Client: Which surface of the target, a DUF2119 domain-containing protein from Methanobacteriaceae, does this 63-residue minibinder cover?

Target: MGYFKHIDNGDGPTKLFLGGVHGNEGKTAIKMINRLKREDFADGQIYIYNFDSSPYISTVDKRYYESEMGQKVISLINQYKPDFYTELHCYNIGHFKNLTSMSRFESQGVPPLIDCGEYVLISSVSPLIRIKYFTKETICKTLEIPCLHDEKKLDNAIENYGFNPDKSIDRYMDLLYLITRSVSRKDFTERISKYYPTQVDLAREYVKKIFGEFFPPF

Starting binder: MVDPELREKVNKFWELFKRVADAYAKADGGEARILEMEVSQMGDFLELVLEANDLSYSDFDFS

In silico complex, binder last:
Amino acid sequence: MGYFKHIDNGDGPTKLFLGGVHGNEGKTAIKMINRLKREDFADGQIYIYNFDSSPYISTVDKRYYESEMGQKVISLINQYKPDFYTELHCYNIGHFKNLTSMSRFESQGVPPLIDCGEYVLISSVSPLIRIKYFTKETICKTLEIPCLHDEKKLDNAIENYGFNPDKSIDRYMDLLYLITRSVSRKDFTERISKYYPTQVDLAREYVKKIFGEFFPPF
Amino acid sequence: MVDPELREKVNKFWELFKRVADAYAKADGGEARILEMEVSQMGDFLELVLEANDLSYSDFDFS
Repeated sequence: MGYFKHIDNGDGPTKLFLGGVHGNEGKTAIKMINRLKREDFADGQIYIYNFDSSPYISTVDKRYYESEMGQKVISLINQYKPDFYTELHCYNIGHFKNLTSMSRFESQGVPPLIDCGEYVLISSVSPLIRIKYFTKETICKTLEIPCLHDEKKLDNAIENYGFNPDKSIDRYMDLLYLITRSVSRKDFTERISKYYPTQVDLAREYVKKIFGEFFPPF
Repeated sequence: MVDPELREKVNKFWELFKRVADAYAKADGGEARILEMEVSQMGDFLELVLEANDLSYSDFDFS
């Protein structure tokens, strides 16, 4: 299992944070989790889990949810029924260019990820759980940072991509704080629009390209 | 209830998700990781369009 923390800040939304949901990503996620303090959270109930290591199965693979780890994830979601659900992930920095490129969007309709700076990316969670286990009001987010736990990959990122781990961790924490300090979906939407307006505008532009007159449906 | 044109666009977007997920299941290495991460972003866009239209996941068949 690894890490677990419950922070009881009284009445308010329930927030569930999961790191290390597959592979070795928990060895990176714990570095950000350890920076979270009680005073970073608004009122509510907070549950933080980090798993050290498990077999790698993608969260978009249906078989993940048949695995021991996937069943644990579903169990925690059902147990807490969170208003905010956040997965903490890491990725190979070598994929950054393709992940943020318009080329696949233009050729295949697959939308790029939103670049929050310092190689930090933000997205939702797997539709396999988003649609089934949450309401539309639930804030579901995945945060991605280049993996910090593999020394060779980290050295390559610093040398060949100009990666600055400290600045990247700071950016990741800034996004986490938008979640930890929010008391509702409305509050979170206002905060992210205020502090990341370019990213919000870009995401809305992509949705408009996909859904046309139905976004926004004025 | 749901505009037929919007329903068609959502259904096409969901079919794209299923194709990407199937391609992931057959891909190796870096391609698999790229496909995996892109699928999570598709979820965000679905959330945004449903919210903008005051709809919920139960208004659609995501099988």

Consultant: Its two helices and tail lie across loops, strands and helices that mix hydrophobic patches with charged groups. All structures and outcomes here are computed, not measured. Mutated positions belong to the binder, and the partners they contact belong to the target.

Client: With the start as the baseline, what does Leu48Phe do? This helix 2 leucine touches the target's Val207 and Phe215.

Consultant: It is predicted to be neutral, so leucine stays. The ring keeps Val207 but loses Phe215, and the extra bulk seems to offer nothing.

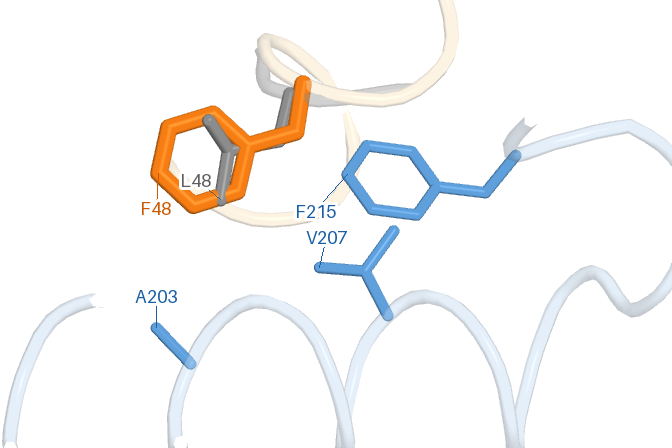
Leu48Phe near Ala203, Val207 and Phe215, with the old side chain gray, the new one orange and target residues blue. In every panel, a dashed line is a polar contact in that particular model; a bond that most other predictions lack is treated as absent in the text.

Client: And Ser40Asn? This helix 2 serine only grazes the target from Ser123 to Ser126.

Consultant: Predicted affinity increases greatly, and this variant becomes the baseline. Asparagine rests against Ser124 and Val125 and hydrogen-bonds to the Ser126 backbone, while its own backbone bonds to that of Ser124. The longer amide probably reaches a loop that serine cannot properly engage.

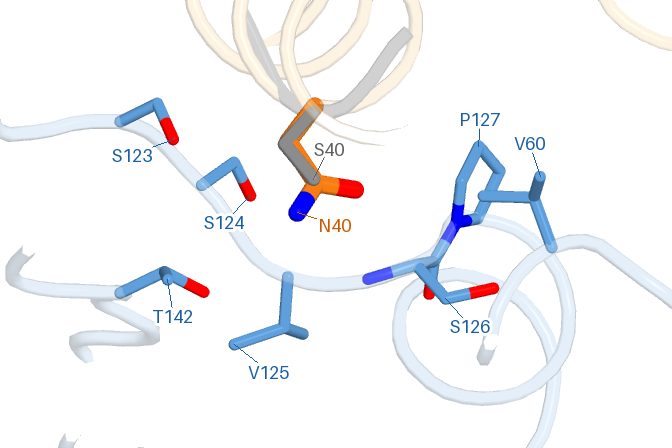
Ser40Asn beside target residues Ser123 to Pro127.

Client: What about Arg33Leu in helix 2? Arginine forms a salt bridge with the target's Glu25, touches Tyr56 and bonds to the Cys90 backbone.

Consultant: Predicted affinity is about the same, and the baseline stands. Leucine keeps only Tyr56, but new hydrogen bonds from the binder's Glu36 and Gln41 may compensate.

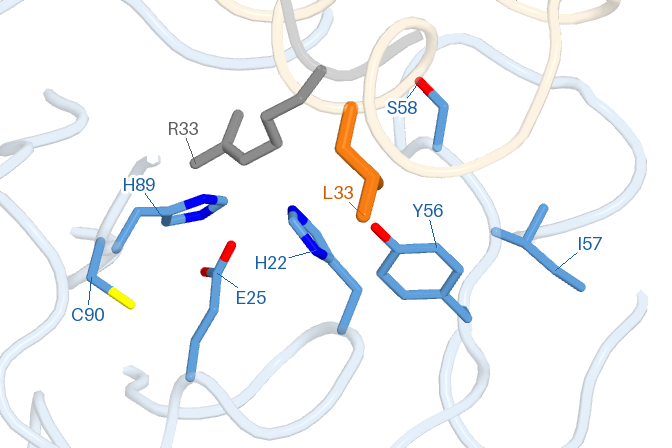
Arg33Leu with target Glu25, Tyr56 and Cys90.

Client: In helix 1, Phe13 lies against the target's Ile210 and Phe211. How does Phe13Ser fare?

Consultant: It is predicted to weaken binding severely and is dropped. Serine retains only Phe211. A small polar group presumably cannot cover this hydrophobic patch as the ring does.

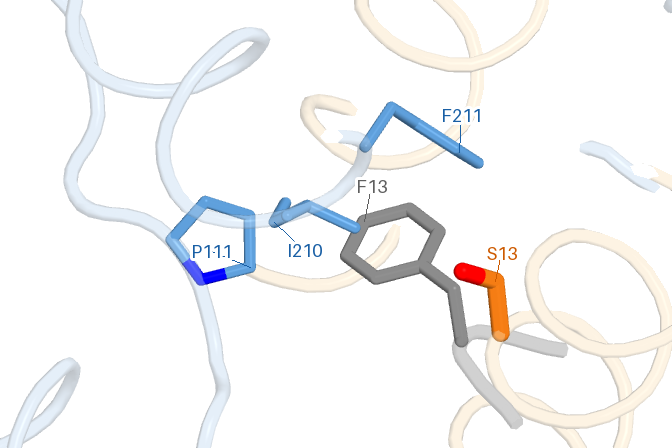
Phe13Ser with target Pro111, Ile210 and Phe211.

Client: What of Glu38Thr, where a helix 2 glutamate pairs with the target's Arg104 and touches Val110?

Consultant: The predicted effect is neutral, so glutamate remains. Threonine loses Val110 and trades the salt bridge for a hydrogen bond to Arg104, suggesting that an uncharged polar partner suffices.

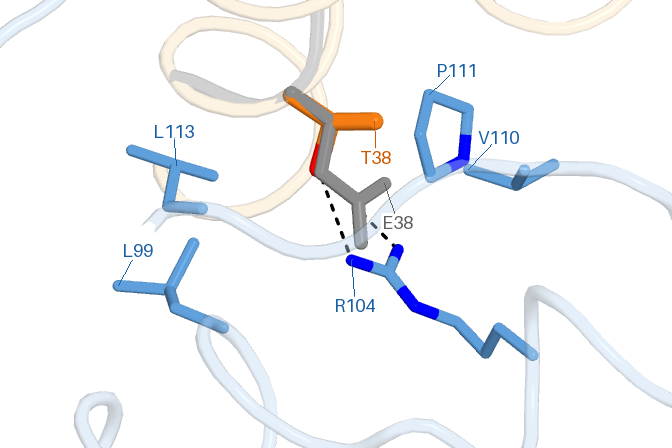
Glu38Thr with target Arg104 and Val110.

Client: How about Val39Ala + Phe45Val in helix 2? Val39 meets the target's Val60 and Pro127, while Phe45 meets Pro111, Ala203, Tyr206 and Val207.

Consultant: The pair is predicted to strengthen binding, and both join the baseline. Ala39 keeps Val60, and Val45 sits among Pro111, Val207 and Phe211. The binder's Val10, Phe17 and Gln41 gain contacts, although its Asn40 loses the backbone bond to Ser124. Smaller side chains may let the helices settle differently, but neither mutation can be credited alone.

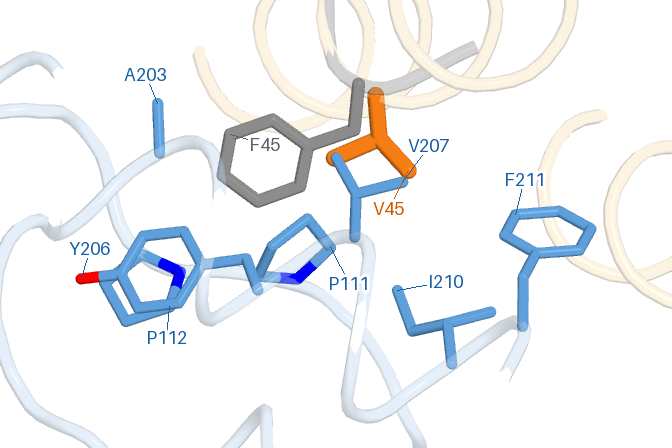
Phe45Val with target Pro111, Tyr206, Val207 and Phe211.

Client: And Leu16Val? This helix 1 leucine leans on the target's loop at Gly109 and Val110.

Consultant: Predicted affinity hardly moves, and the baseline is unchanged. The shorter valine only skims the loop, so that contact probably contributes little.

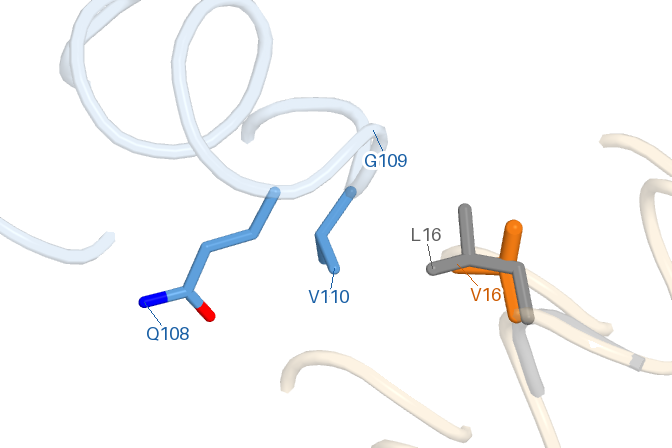
Leu16Val with target Gln108, Gly109 and Val110.

Client: What about Leu16His + Arg33Glu? Leu16 touches that same loop. In this baseline, Arg33 pairs with the target's Glu25 and Glu144 and also contacts Tyr56, His89 and Cys90.

Consultant: Together they are predicted to be neutral, and neither is kept. His16 touches Gly109 and hydrogen-bonds to the Gln108 backbone, while Glu33 bonds to His95. These contacts, and a salt bridge from the binder's Glu31 to Arg104, may offset the loss of arginine's network.

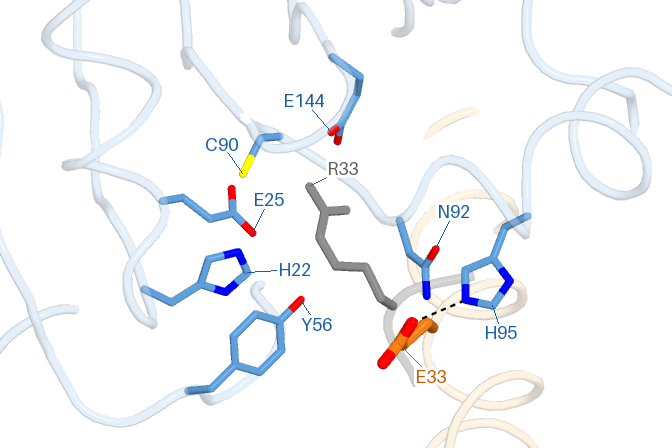
Arg33Glu with target Glu25, His95 and Glu144.

Client: How does Ile34Glu + Glu38Gln compare? On helix 2, Ile34 touches the target's His95 and Leu99, and Glu38 engages Arg104 and Val110.

Consultant: Predicted binding is level with the baseline, which stays. Glu34 takes over the Arg104 salt bridge and hydrogen-bonds to His95 and Asn98. Gln38 bonds to Arg104 and the backbones of Val110 and Pro111. The added bonds may only repay the cost of stripping water from polar groups.

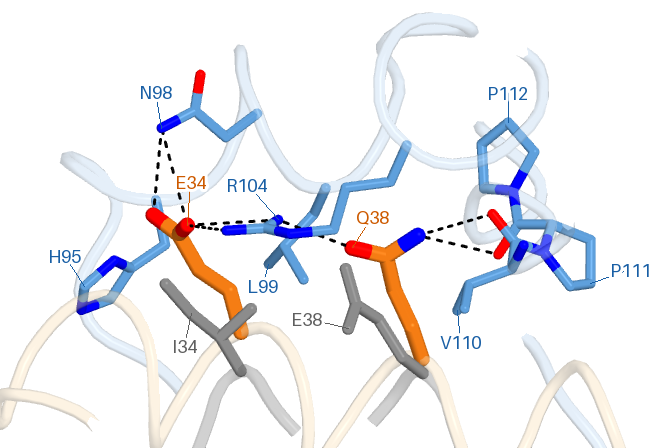
Ile34Glu + Glu38Gln with target His95, Asn98, Arg104 and Val110.

Client: Met37, in helix 2, nestles among the target's Tyr91, Leu99, Leu113 and Glu144. What does Met37Phe do?

Consultant: Predicted affinity decreases sharply, so methionine stays. The ring has the same neighbors, but the binder's Arg33 loses its links to Glu25 and Cys90. A large, rigid ring likely fits this pocket poorly and disturbs its surroundings.

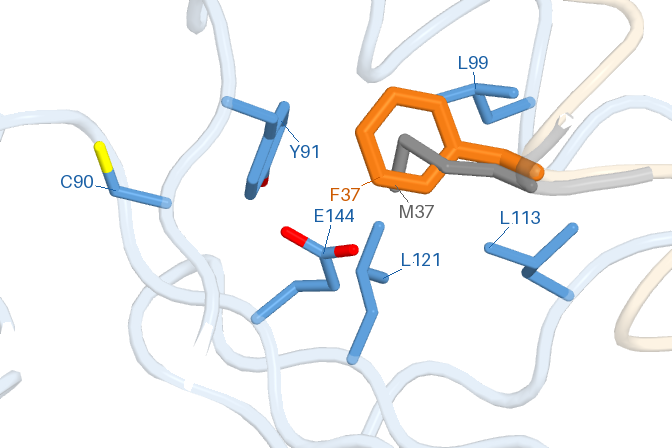
Met37Phe with target Tyr91, Leu99, Leu113 and Glu144.

Client: And Val10Ile, where helix 1 touches the target's Phe211?

Consultant: No real change in affinity is predicted, and valine is retained. Isoleucine meets the same ring, apparently gaining nothing from its extra carbon.

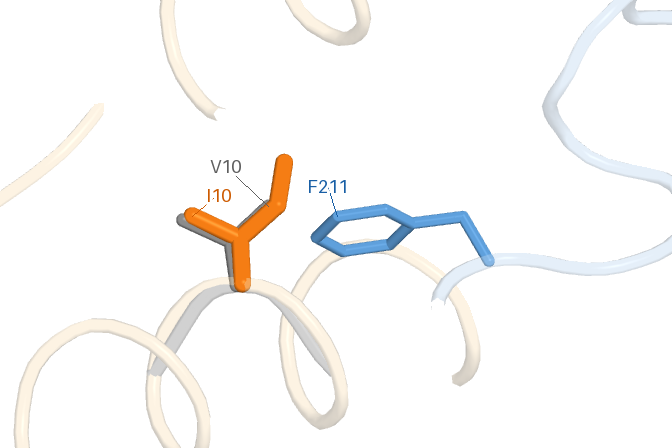
Val10Ile with target Phe211.

Client: What of Ala52Ser, late in helix 2, where alanine contacts the target's Phe215?

Consultant: It is predicted to be neutral and is not carried forward. Serine still touches Phe215, and its hydroxyl appears to find no target partner.

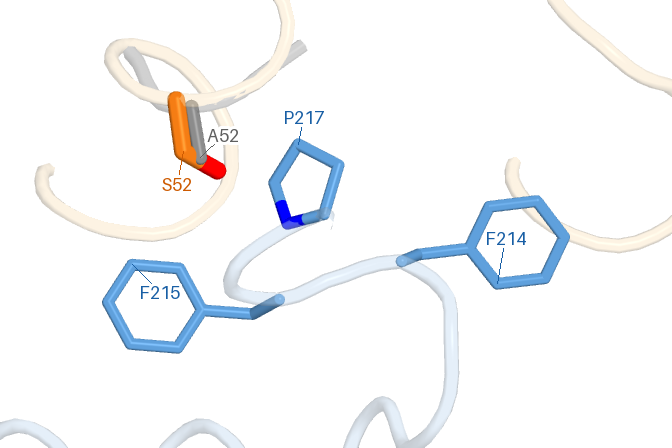
Ala52Ser with target Phe214, Phe215 and Pro217.

Client: How about Tyr24Ser? This helix 1 tyrosine lies over the target's Ser58 and Asp61.

Consultant: The mutation is predicted to be beneficial and enters the baseline. Serine hydrogen-bonds to Ser58. The binder's Ala25 now reaches Asp61 and Arg63, and its Ala32 reaches Tyr56, though its Ile34 and Glu36 lose some contacts. Removing the ring plausibly lets this end of the binder approach the polar loop more closely.

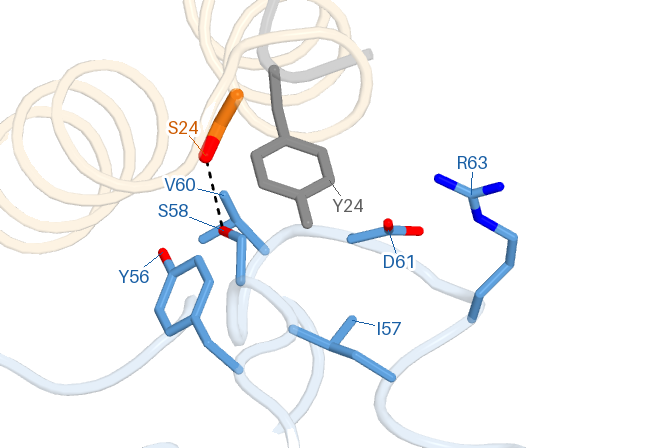
Tyr24Ser with target Tyr56, Ser58, Asp61 and Arg63.

Client: And Met37Ile? Methionine now contacts the target's Tyr91, Leu99 and Glu144.

Consultant: Predicted affinity holds steady, leaving the baseline as it is. Isoleucine keeps those partners and adds Leu113. The pocket seems to accept an aliphatic side chain of similar size much more readily than phenylalanine.

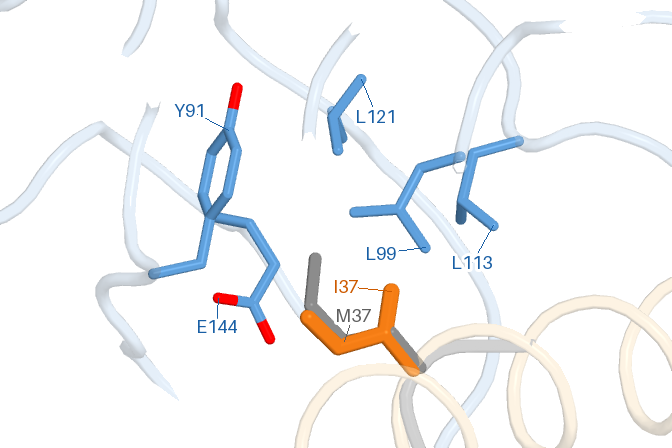
Met37Ile with target Tyr91, Leu99, Leu113 and Glu144.

Client: What about Leu16Pro + Glu36Lys? Leu16 meets the target's Gly109 and Val110. Glu36, in helix 2, hydrogen-bonds to Tyr56 and Thr59 and touches Ser58.

Consultant: This variant is predicted to be deleterious and is set aside. Pro16 merely brushes Gln108, while Lys36 touches Val60, bonds to His89 and forms a salt bridge with Glu144. The binder's Phe17, Ala32 and Arg33 lose contacts. Proline may distort helix 1, or lysine may sacrifice useful loop bonds; their effects cannot be separated.

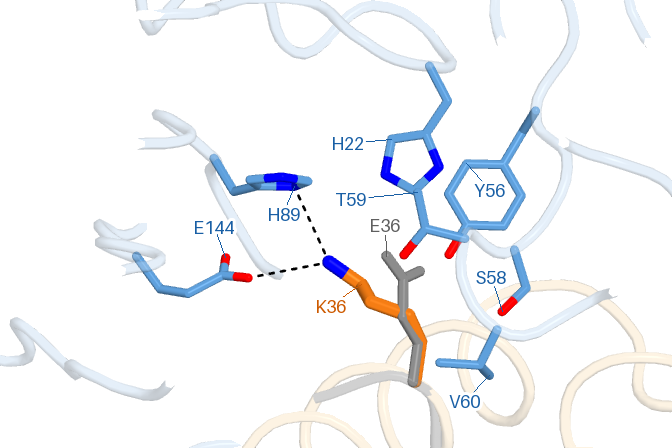
Glu36Lys with target Tyr56, Thr59, His89 and Glu144.

Client: Which design is best overall?

Consultant: The one carrying Tyr24Ser + Val39Ala + Ser40Asn + Phe45Val. Its predicted binding is far stronger than the start's, and its interface is modelled with confidence.

Its sequence: MVDPELREKVNKFWELFKRVADASAKADGGEARILEMEANQMGDVLELVLEANDLSYSDFDFS

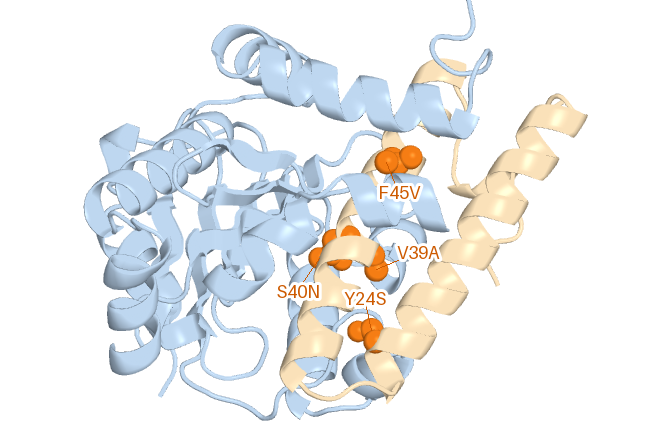
The final complex, with the target pale blue, the binder pale orange and side chains that differ from the start as orange spheres.

Client: So what does this target want from a binder?

Consultant: The predictions favor a large hydrophobic side chain like phenylalanine at binder position 13, against the target's Ile210 and Phe211. They favor methionine or isoleucine at 37, beside Tyr91 and Leu99, and asparagine at 40 to engage the loop from Ser124 to Ser126. They also prefer a small polar serine at 24 and, as a pair, alanine at 39 with valine at 45.

Binder positions 10, 16, 33, 34, 38, 48 and 52 tolerate some substitutions without predicted gain, even when hydrogen bonds are added. The predictions argue against serine at 13, phenylalanine at 37, and proline at 16 combined with lysine at 36.